Biochemist: The target is a DUF6429 family protein from Gammaproteobacteria, or possibly one domain of it: MEIDEEKIDEAILALLYLTLHDGDRAWKSFDWDAMNRLHEKGFIGNPVGKAKSVLLTENGLRESERLLQKLFAKDS

The starting minibinder is: MSEEAARRILSEAKELLEKVKKELKEEDVKELEKLYEEGKKDEEKAREFLFKFLITLTNAAIKSGSAQLWADVVIIANLVMEFKKEAAASQ

Folding the sequences together gives this model.
Amino acid sequence: MEIDEEKIDEAILALLYLTLHDGDRAWKSFDWDAMNRLHEKGFIGNPVGKAKSVLLTENGLRESERLLQKLFAKDS
Amino acid sequence: MSEEAARRILSEAKELLEKVKKELKEEDVKELEKLYEEGKKDEEKAREFLFKFLITLTNAAIKSGSAQLWADVVIIANLVMEFKKEAAASQ
């Protein structure tokens, strides 16, 4: 089975919502290609650097919550 | 968060870890097991265990393309959602 890169990015954005702390920071050790693409798309701050977390943008926060519900929540 | 809810969530997550640990790097399994043991007494360590497990399993699923591992990611994601819901409810 071959997995679509865009669907991987959507899955990771959804899962970033689960690691949220301090309002808008998420853990950033997910797949680095996907994290770079999410940054390029404007969903997260720059994942490069020493910090262990990244900021989710306003669009990132909304889309990550929507995708979490759509892709992973039991009661959808 | 009630101690019963936390214990149940951690127990289910540990059971999943035992099922999938041969699909993960040995060093990641060791770190997860350490966080699990610490998390039995410390809610913040329990949170670290669950977040780290979620990330580690997701990366393994991406690398392998395994449908079984992606099903397991769904399981751990739901455990993380339950943990966050229980933590919020006890505030």

Structural biologist: All structures and binding outcomes here are computed predictions, not assay results.

Biochemist: Would the E48→N/N59→D variant hurt the binder's grip on the target?

Structural biologist: Yes, predicted binding is far weaker than for the starting design, our reference. On binder helix 3, E48 lies against target W27, while N59 hydrogen-bonds to the backbone of target S29 and D31. Aspartate lacks asparagine's donor group and may repel D31, but the variant has no reliable pose to confirm that.

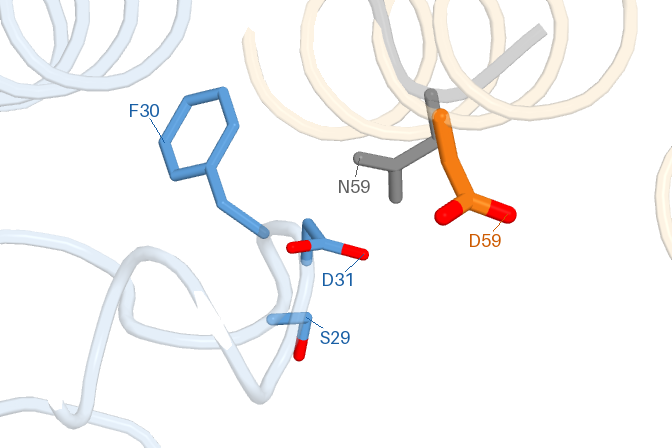
Binder N59→D beside target S29, F30 and D31, with the old side chain gray, the new one orange and target residues blue. These views use one predicted model apiece and draw its polar contacts as dashes; the description keeps to bonds found in a majority of the models.

Biochemist: Is E48→A/K84→D favourable or unfavourable for binding?

Structural biologist: Unfavourable, by prediction. K84, on binder helix 4, donates hydrogen bonds to the backbone of target Y17 and L18, which aspartate cannot do. Alanine also offers target W27 less surface. The variant's placement is uncertain, and either mutation could be responsible.

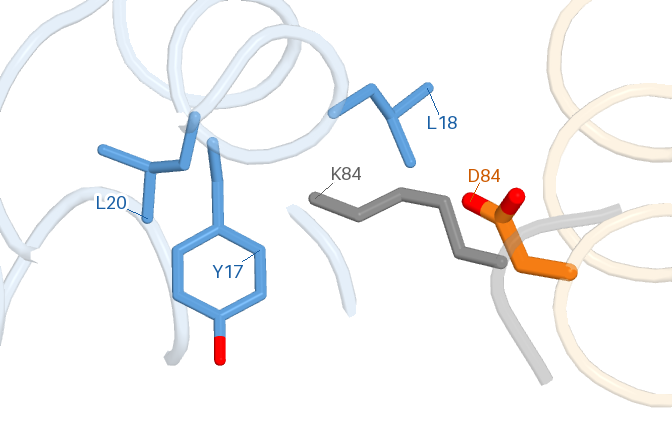
Binder K84→D with target Y17, L18 and L20.

Biochemist: What affinity change is expected for F51→E/A77→D/K84→E?

Structural biologist: A large predicted decrease, with no dependable binding geometry. Binder F51 rests on target L18, T19 and W27, and binder A77 on target F72. Burying acids against these largely nonpolar surfaces is probably costly, and glutamate cannot replace K84 as a donor.

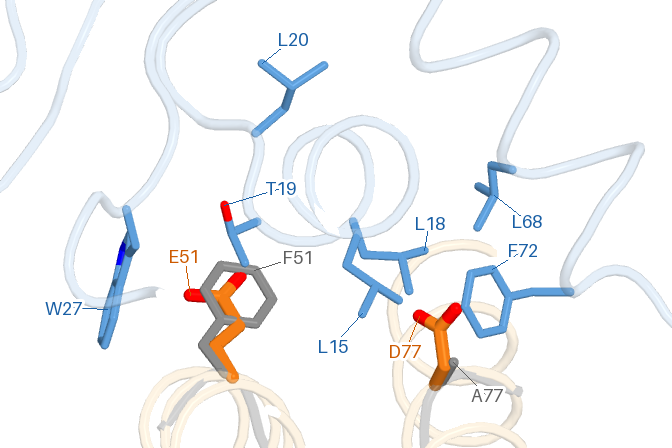
Binder A77→D and F51→E, overlaid on the reference pose, with target L15, L18, T19, L20, W27, L68 and F72.

Biochemist: Does F51→D/M81→Y/K84→W cost us anything in binding?

Structural biologist: Yes, a great deal in the prediction, which cannot place the binder with confidence. Binder M81 fits among target L18, L68, F72 and A73, where a stiffer tyrosine may not. Position 51 again turns acidic and 84 loses its amine, so the blame cannot be assigned.

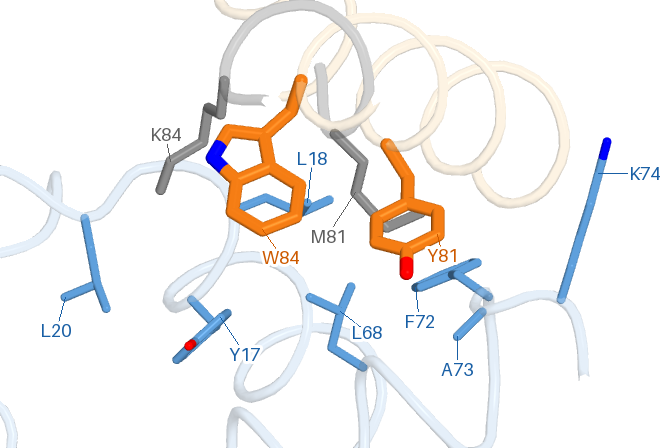
Binder M81→Y and K84→W with target Y17, L18, L20, L68, F72, A73 and K74.

Biochemist: Would F51→N/W70→Y loosen the grip?

Structural biologist: Yes, modelled binding drops sharply and the pose is unresolved. W70, on binder helix 4, covers target A11. A smaller ring there and a short polar group at 51 might both leave nonpolar surface poorly covered.

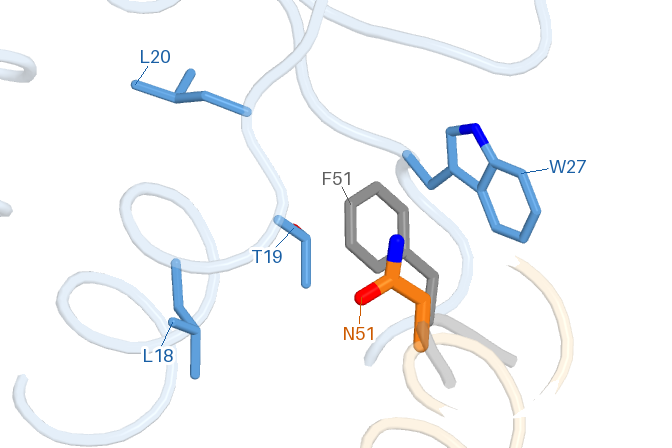
Binder F51→N with target L18, T19, L20 and W27.

Biochemist: How does R47→K/I55→L look, favourable or unfavourable?

Structural biologist: Strongly unfavourable in the prediction, with no trustworthy pose. Binder R47 only grazes target H21, whereas binder I55 sits against target W27, S29 and F30. Moving the side chain's branch point may spoil that fit, though the lysine's part is untested.

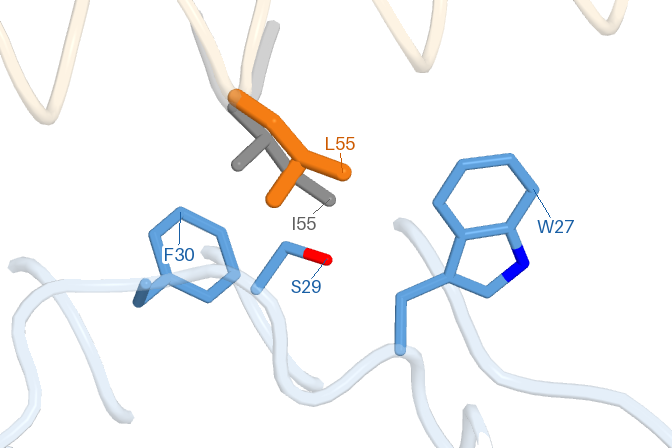
Binder I55→L with target W27, S29 and F30.

Biochemist: What is the expected affinity change for F51→G/V74→A?

Structural biologist: None to speak of in the prediction, and the reference stays. Binder G51 only brushes target W27, and A74, like the valine, touches target F72. Binder K84 loses its backbone bonds too. The contacts don't explain this tolerance, but it suggests that losing the F51 ring alone does not account for the earlier declines.

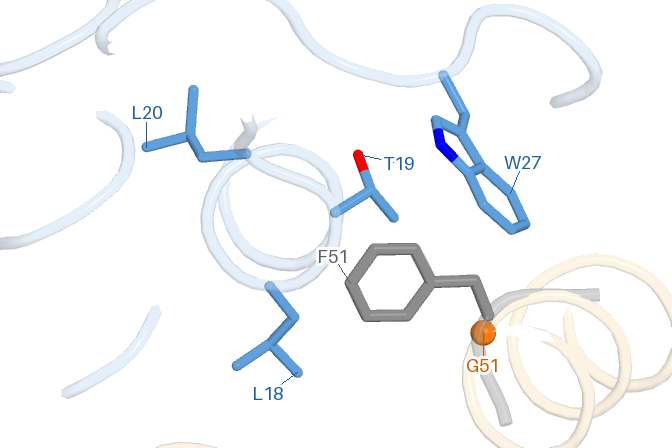
Binder F51→G with target L18, T19, L20 and W27.

Biochemist: Is there a binding cost to I62→R/N78→K?

Structural biologist: Yes, predicted binding falls and the arrangement is unclear. Binder I62 meets target I8, I12 and D31, a partly oily site that may not suit arginine. Binder N78 bonds to the backbone of target F72 and touches target K74, which another lysine could repel.

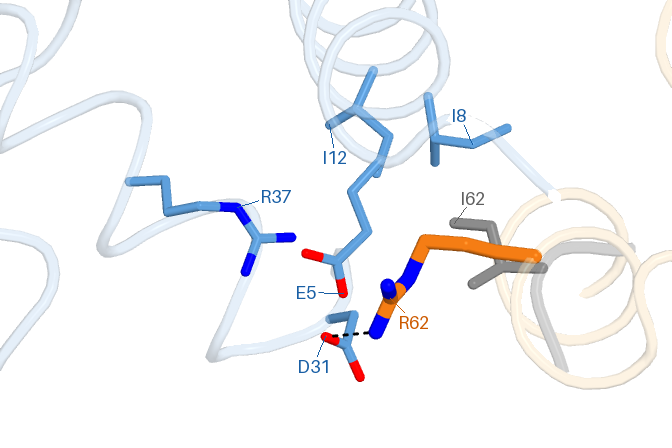
Binder I62→R with target E5, I8, I12, D31 and R37.

Biochemist: Would F51→V/T58→V/A77→F hurt the grip?

Structural biologist: Yes, binding is predicted to weaken, without a settled pose. Binder T58 lies against target L15 and F30, and valine removes its hydroxyl. Valine also shrinks position 51, while phenylalanine at 77 may crowd target F72. Simply adding hydrophobic residues seems insufficient.

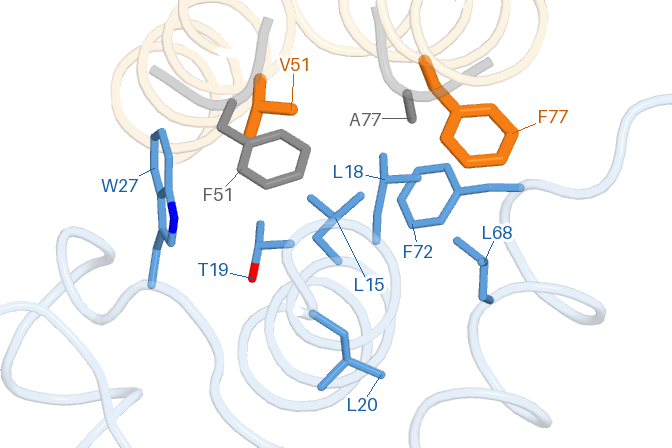
Binder A77→F and F51→V with target L15, L18, T19, L20, W27, L68 and F72.

Biochemist: Is I62→V/V74→P favourable or unfavourable?

Structural biologist: Favourable, by a wide predicted margin, so it becomes the reference. Binder V62 keeps target I8 and D31 but releases I12. P74 still touches target F72, now joined by binder V73, while binder F51 leaves target L18. A smaller side chain and a proline in helix 4 may let the helices seat differently, but neither earns the credit alone.

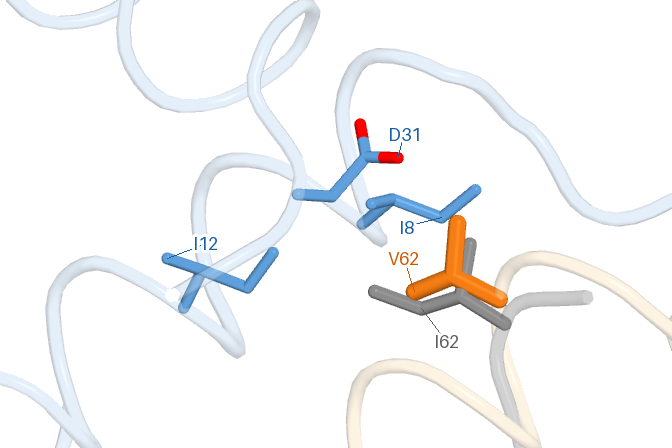
Binder I62→V with target I8, I12 and D31.

Biochemist: What should I55→V/V73→L do to affinity?

Structural biologist: Raise it, the prediction says, and both mutations carry forward. Binder V55 keeps target S29 and F30 but leaves W27, where binder K52 takes over from E48. L73 only skims target F72, yet binder A77 now packs there and binder T58 reaches target I12. The gain may come from this resettling.

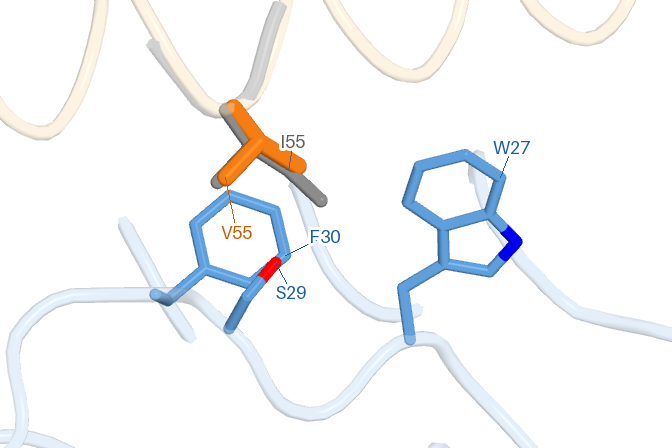
Binder I55→V with target W27, S29 and F30.

Biochemist: Does R47→K/F51→T/P74→I cost us binding?

Structural biologist: Yes, the predicted loss is large. Binder K47 gives up a faint touch on target W27, T51 keeps target T19 and W27, and I74 keeps target F72. Binder L73 gains target L15 and F72, but binder W70 loses target I3 and I8, and K84 its bond to target L18. Replacing the proline may shift helix 4.

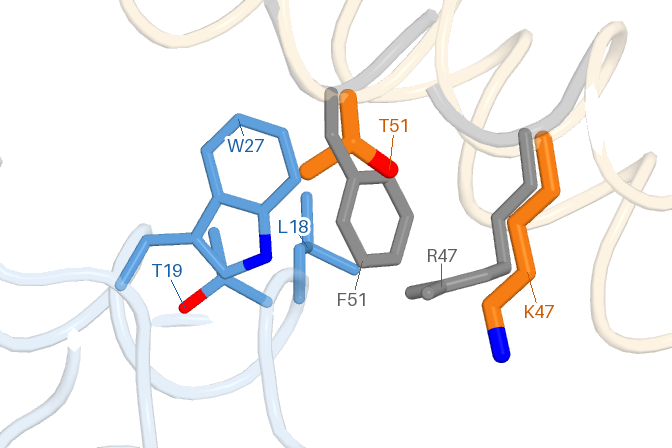
Binder F51→T and R47→K with target L18, T19 and W27.

Biochemist: Would E48→V/F51→R/K84→I hurt the binder's hold?

Structural biologist: No, it is predicted to improve it, giving a new reference. Binder R51 still packs against target T19 and W27 and adds hydrogen bonds to the backbone of target L18 and L20. I84 forfeits the lysine's bonds and barely reaches target L18, while V48 stays marginal. Binder V55 replaces K52 on target W27. Arginine's long stem and donor tip plausibly suit this site, though three mutations share the result.

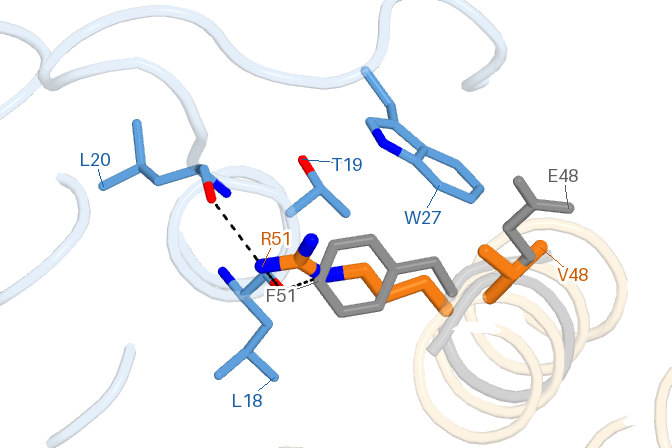
Binder F51→R and E48→V with target L18, T19, L20 and W27.

Biochemist: Favourable or unfavourable for V48→F/V62→L?

Structural biologist: Very unfavourable, as modelled. Binder F48 and K52 gain packing on target W27, and L62 keeps target I8 and D31. However, binder T58 loses target I12, and binder W70 loses target I8 and A11. The extra bulk may pry that end of the interface apart.

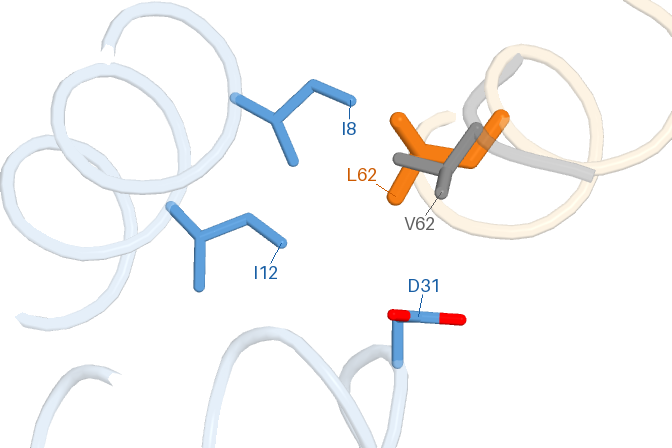
Binder V62→L with target I8, I12 and D31.

Biochemist: What affinity change is expected from V48→A/R51→W?

Structural biologist: A steep computed decrease. Binder A48 grazes target W27 as valine does. W51 keeps target T19, W27 and the L18 bond and adds H21, but loses the L20 bond. That points to arginine's multiple donors, without excluding an effect at 48.

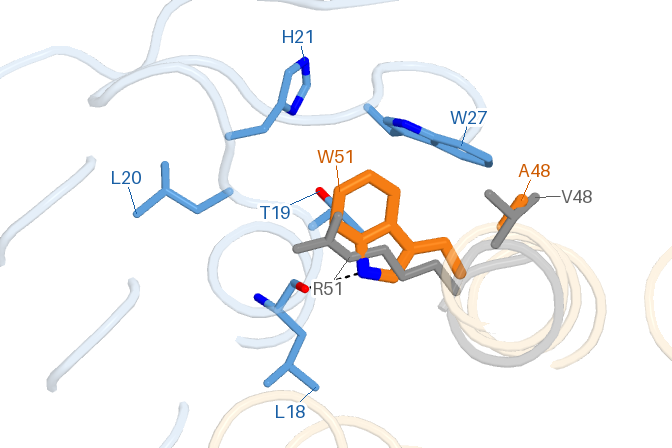
Binder R51→W and V48→A with target L18, T19, L20, H21 and W27.

Biochemist: Does R51→Y/S66→V cost anything?

Structural biologist: Yes, much of the predicted binding. Binder Y51 retains only target W27, losing T19 and both backbone bonds. Binder W70 also leaves target A11, and M81 leaves target A73. Loop position 66 makes no lasting contact either way, so the arginine's removal is the likelier cause.

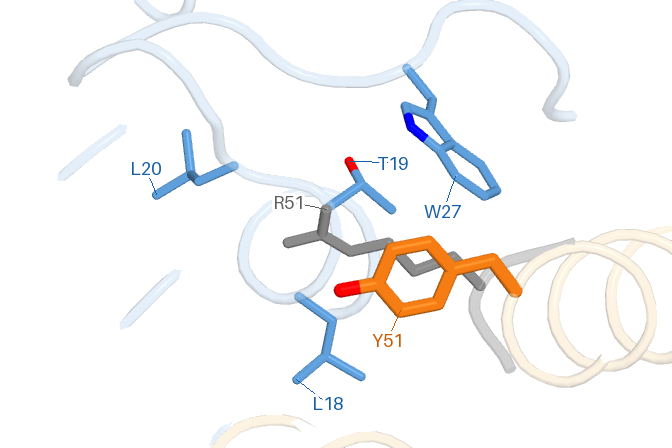
Binder R51→Y with target L18, T19, L20 and W27.

Biochemist: Would I76→H/I84→L weaken the grip?

Structural biologist: No, modelled binding improves, and this becomes the reference. Binder L84 packs against target L18, which isoleucine barely reaches, perhaps because leucine branches farther from the backbone. Neither residue at binder position 76 engages the target steadily, though an indirect effect is possible.

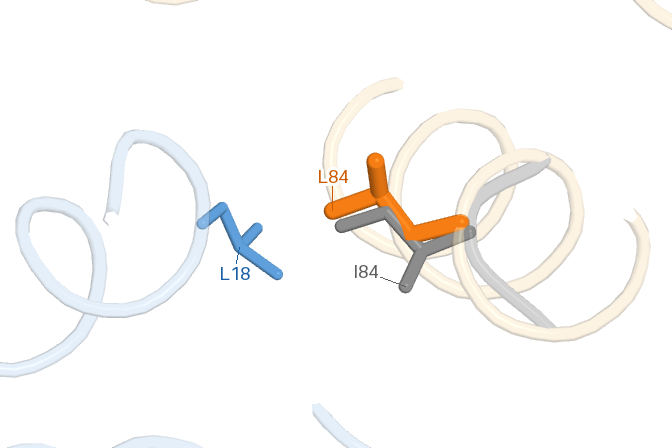
Binder I84→L with target L18.

Biochemist: Is V48→L/N59→V favourable or unfavourable?

Structural biologist: Heavily unfavourable in the prediction, and no convincing pose emerges. Binder position 48 hardly meets target W27 in the reference, but valine at 59 cannot make asparagine's bonds to target S29 and D31. Both replacements of N59 accompany large losses, although each comes with a mutation at 48.

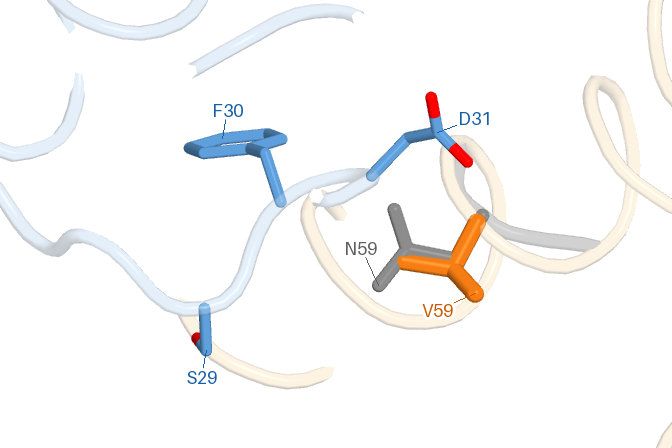
Binder N59→V, overlaid on the reference pose, with target S29, F30 and D31.

Biochemist: Which design comes out best overall?

Structural biologist: The reference carrying E48→V/F51→R/I55→V/I62→V/V73→L/V74→P/I76→H/K84→L relative to the start. Its predicted binding is far better, and its interface is modelled with confidence. Its sequence is: MSEEAARRILSEAKELLEKVKKELKEEDVKELEKLYEEGKKDEEKARVFLRKFLVTLTNAAVKSGSAQLWADLPIHANLVMEFLKEAAASQ

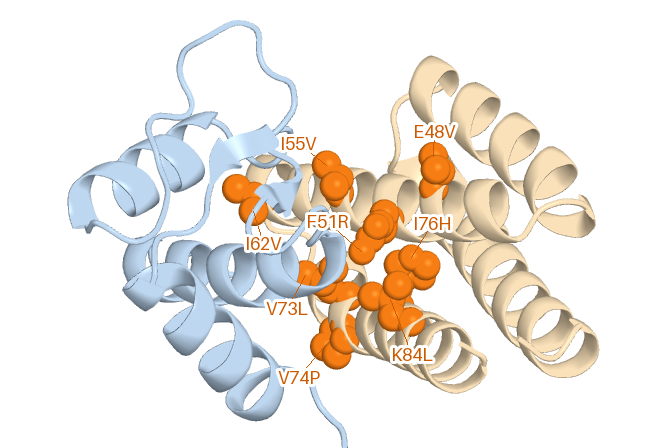
The whole final complex, with the target pale blue, the binder pale orange and side chains that differ from the start as orange spheres.

Biochemist: What does this target want from a binder?

Structural biologist: The predictions favor closely fitted nonpolar packing, anchored by hydrogen bonds to the target's backbone. The binder's anchors are R51 to target L18 and L20, N59 to target S29 and D31, N78 to target F72, and the backbone of loop residue G65 to target M1.

On binder helix 3, they favor leucine at 54 and threonine at 58 against target L15, with compact valines at 55 by target F30 and at 62 by target I8. On helix 4, W70 covers target M1, I8 and A11. Binder L73, P74 and a small A77 surround target F72, flexible M81 bridges it to target L18, and V80 and L84 also cover L18.

The predictions argue against acids at binder 51, 59, 77 and 84, aromatic replacements for R51, and bulkier residues at 55, 62, 77 and 81. Since the mutations all come in groups, each preference remains an inference.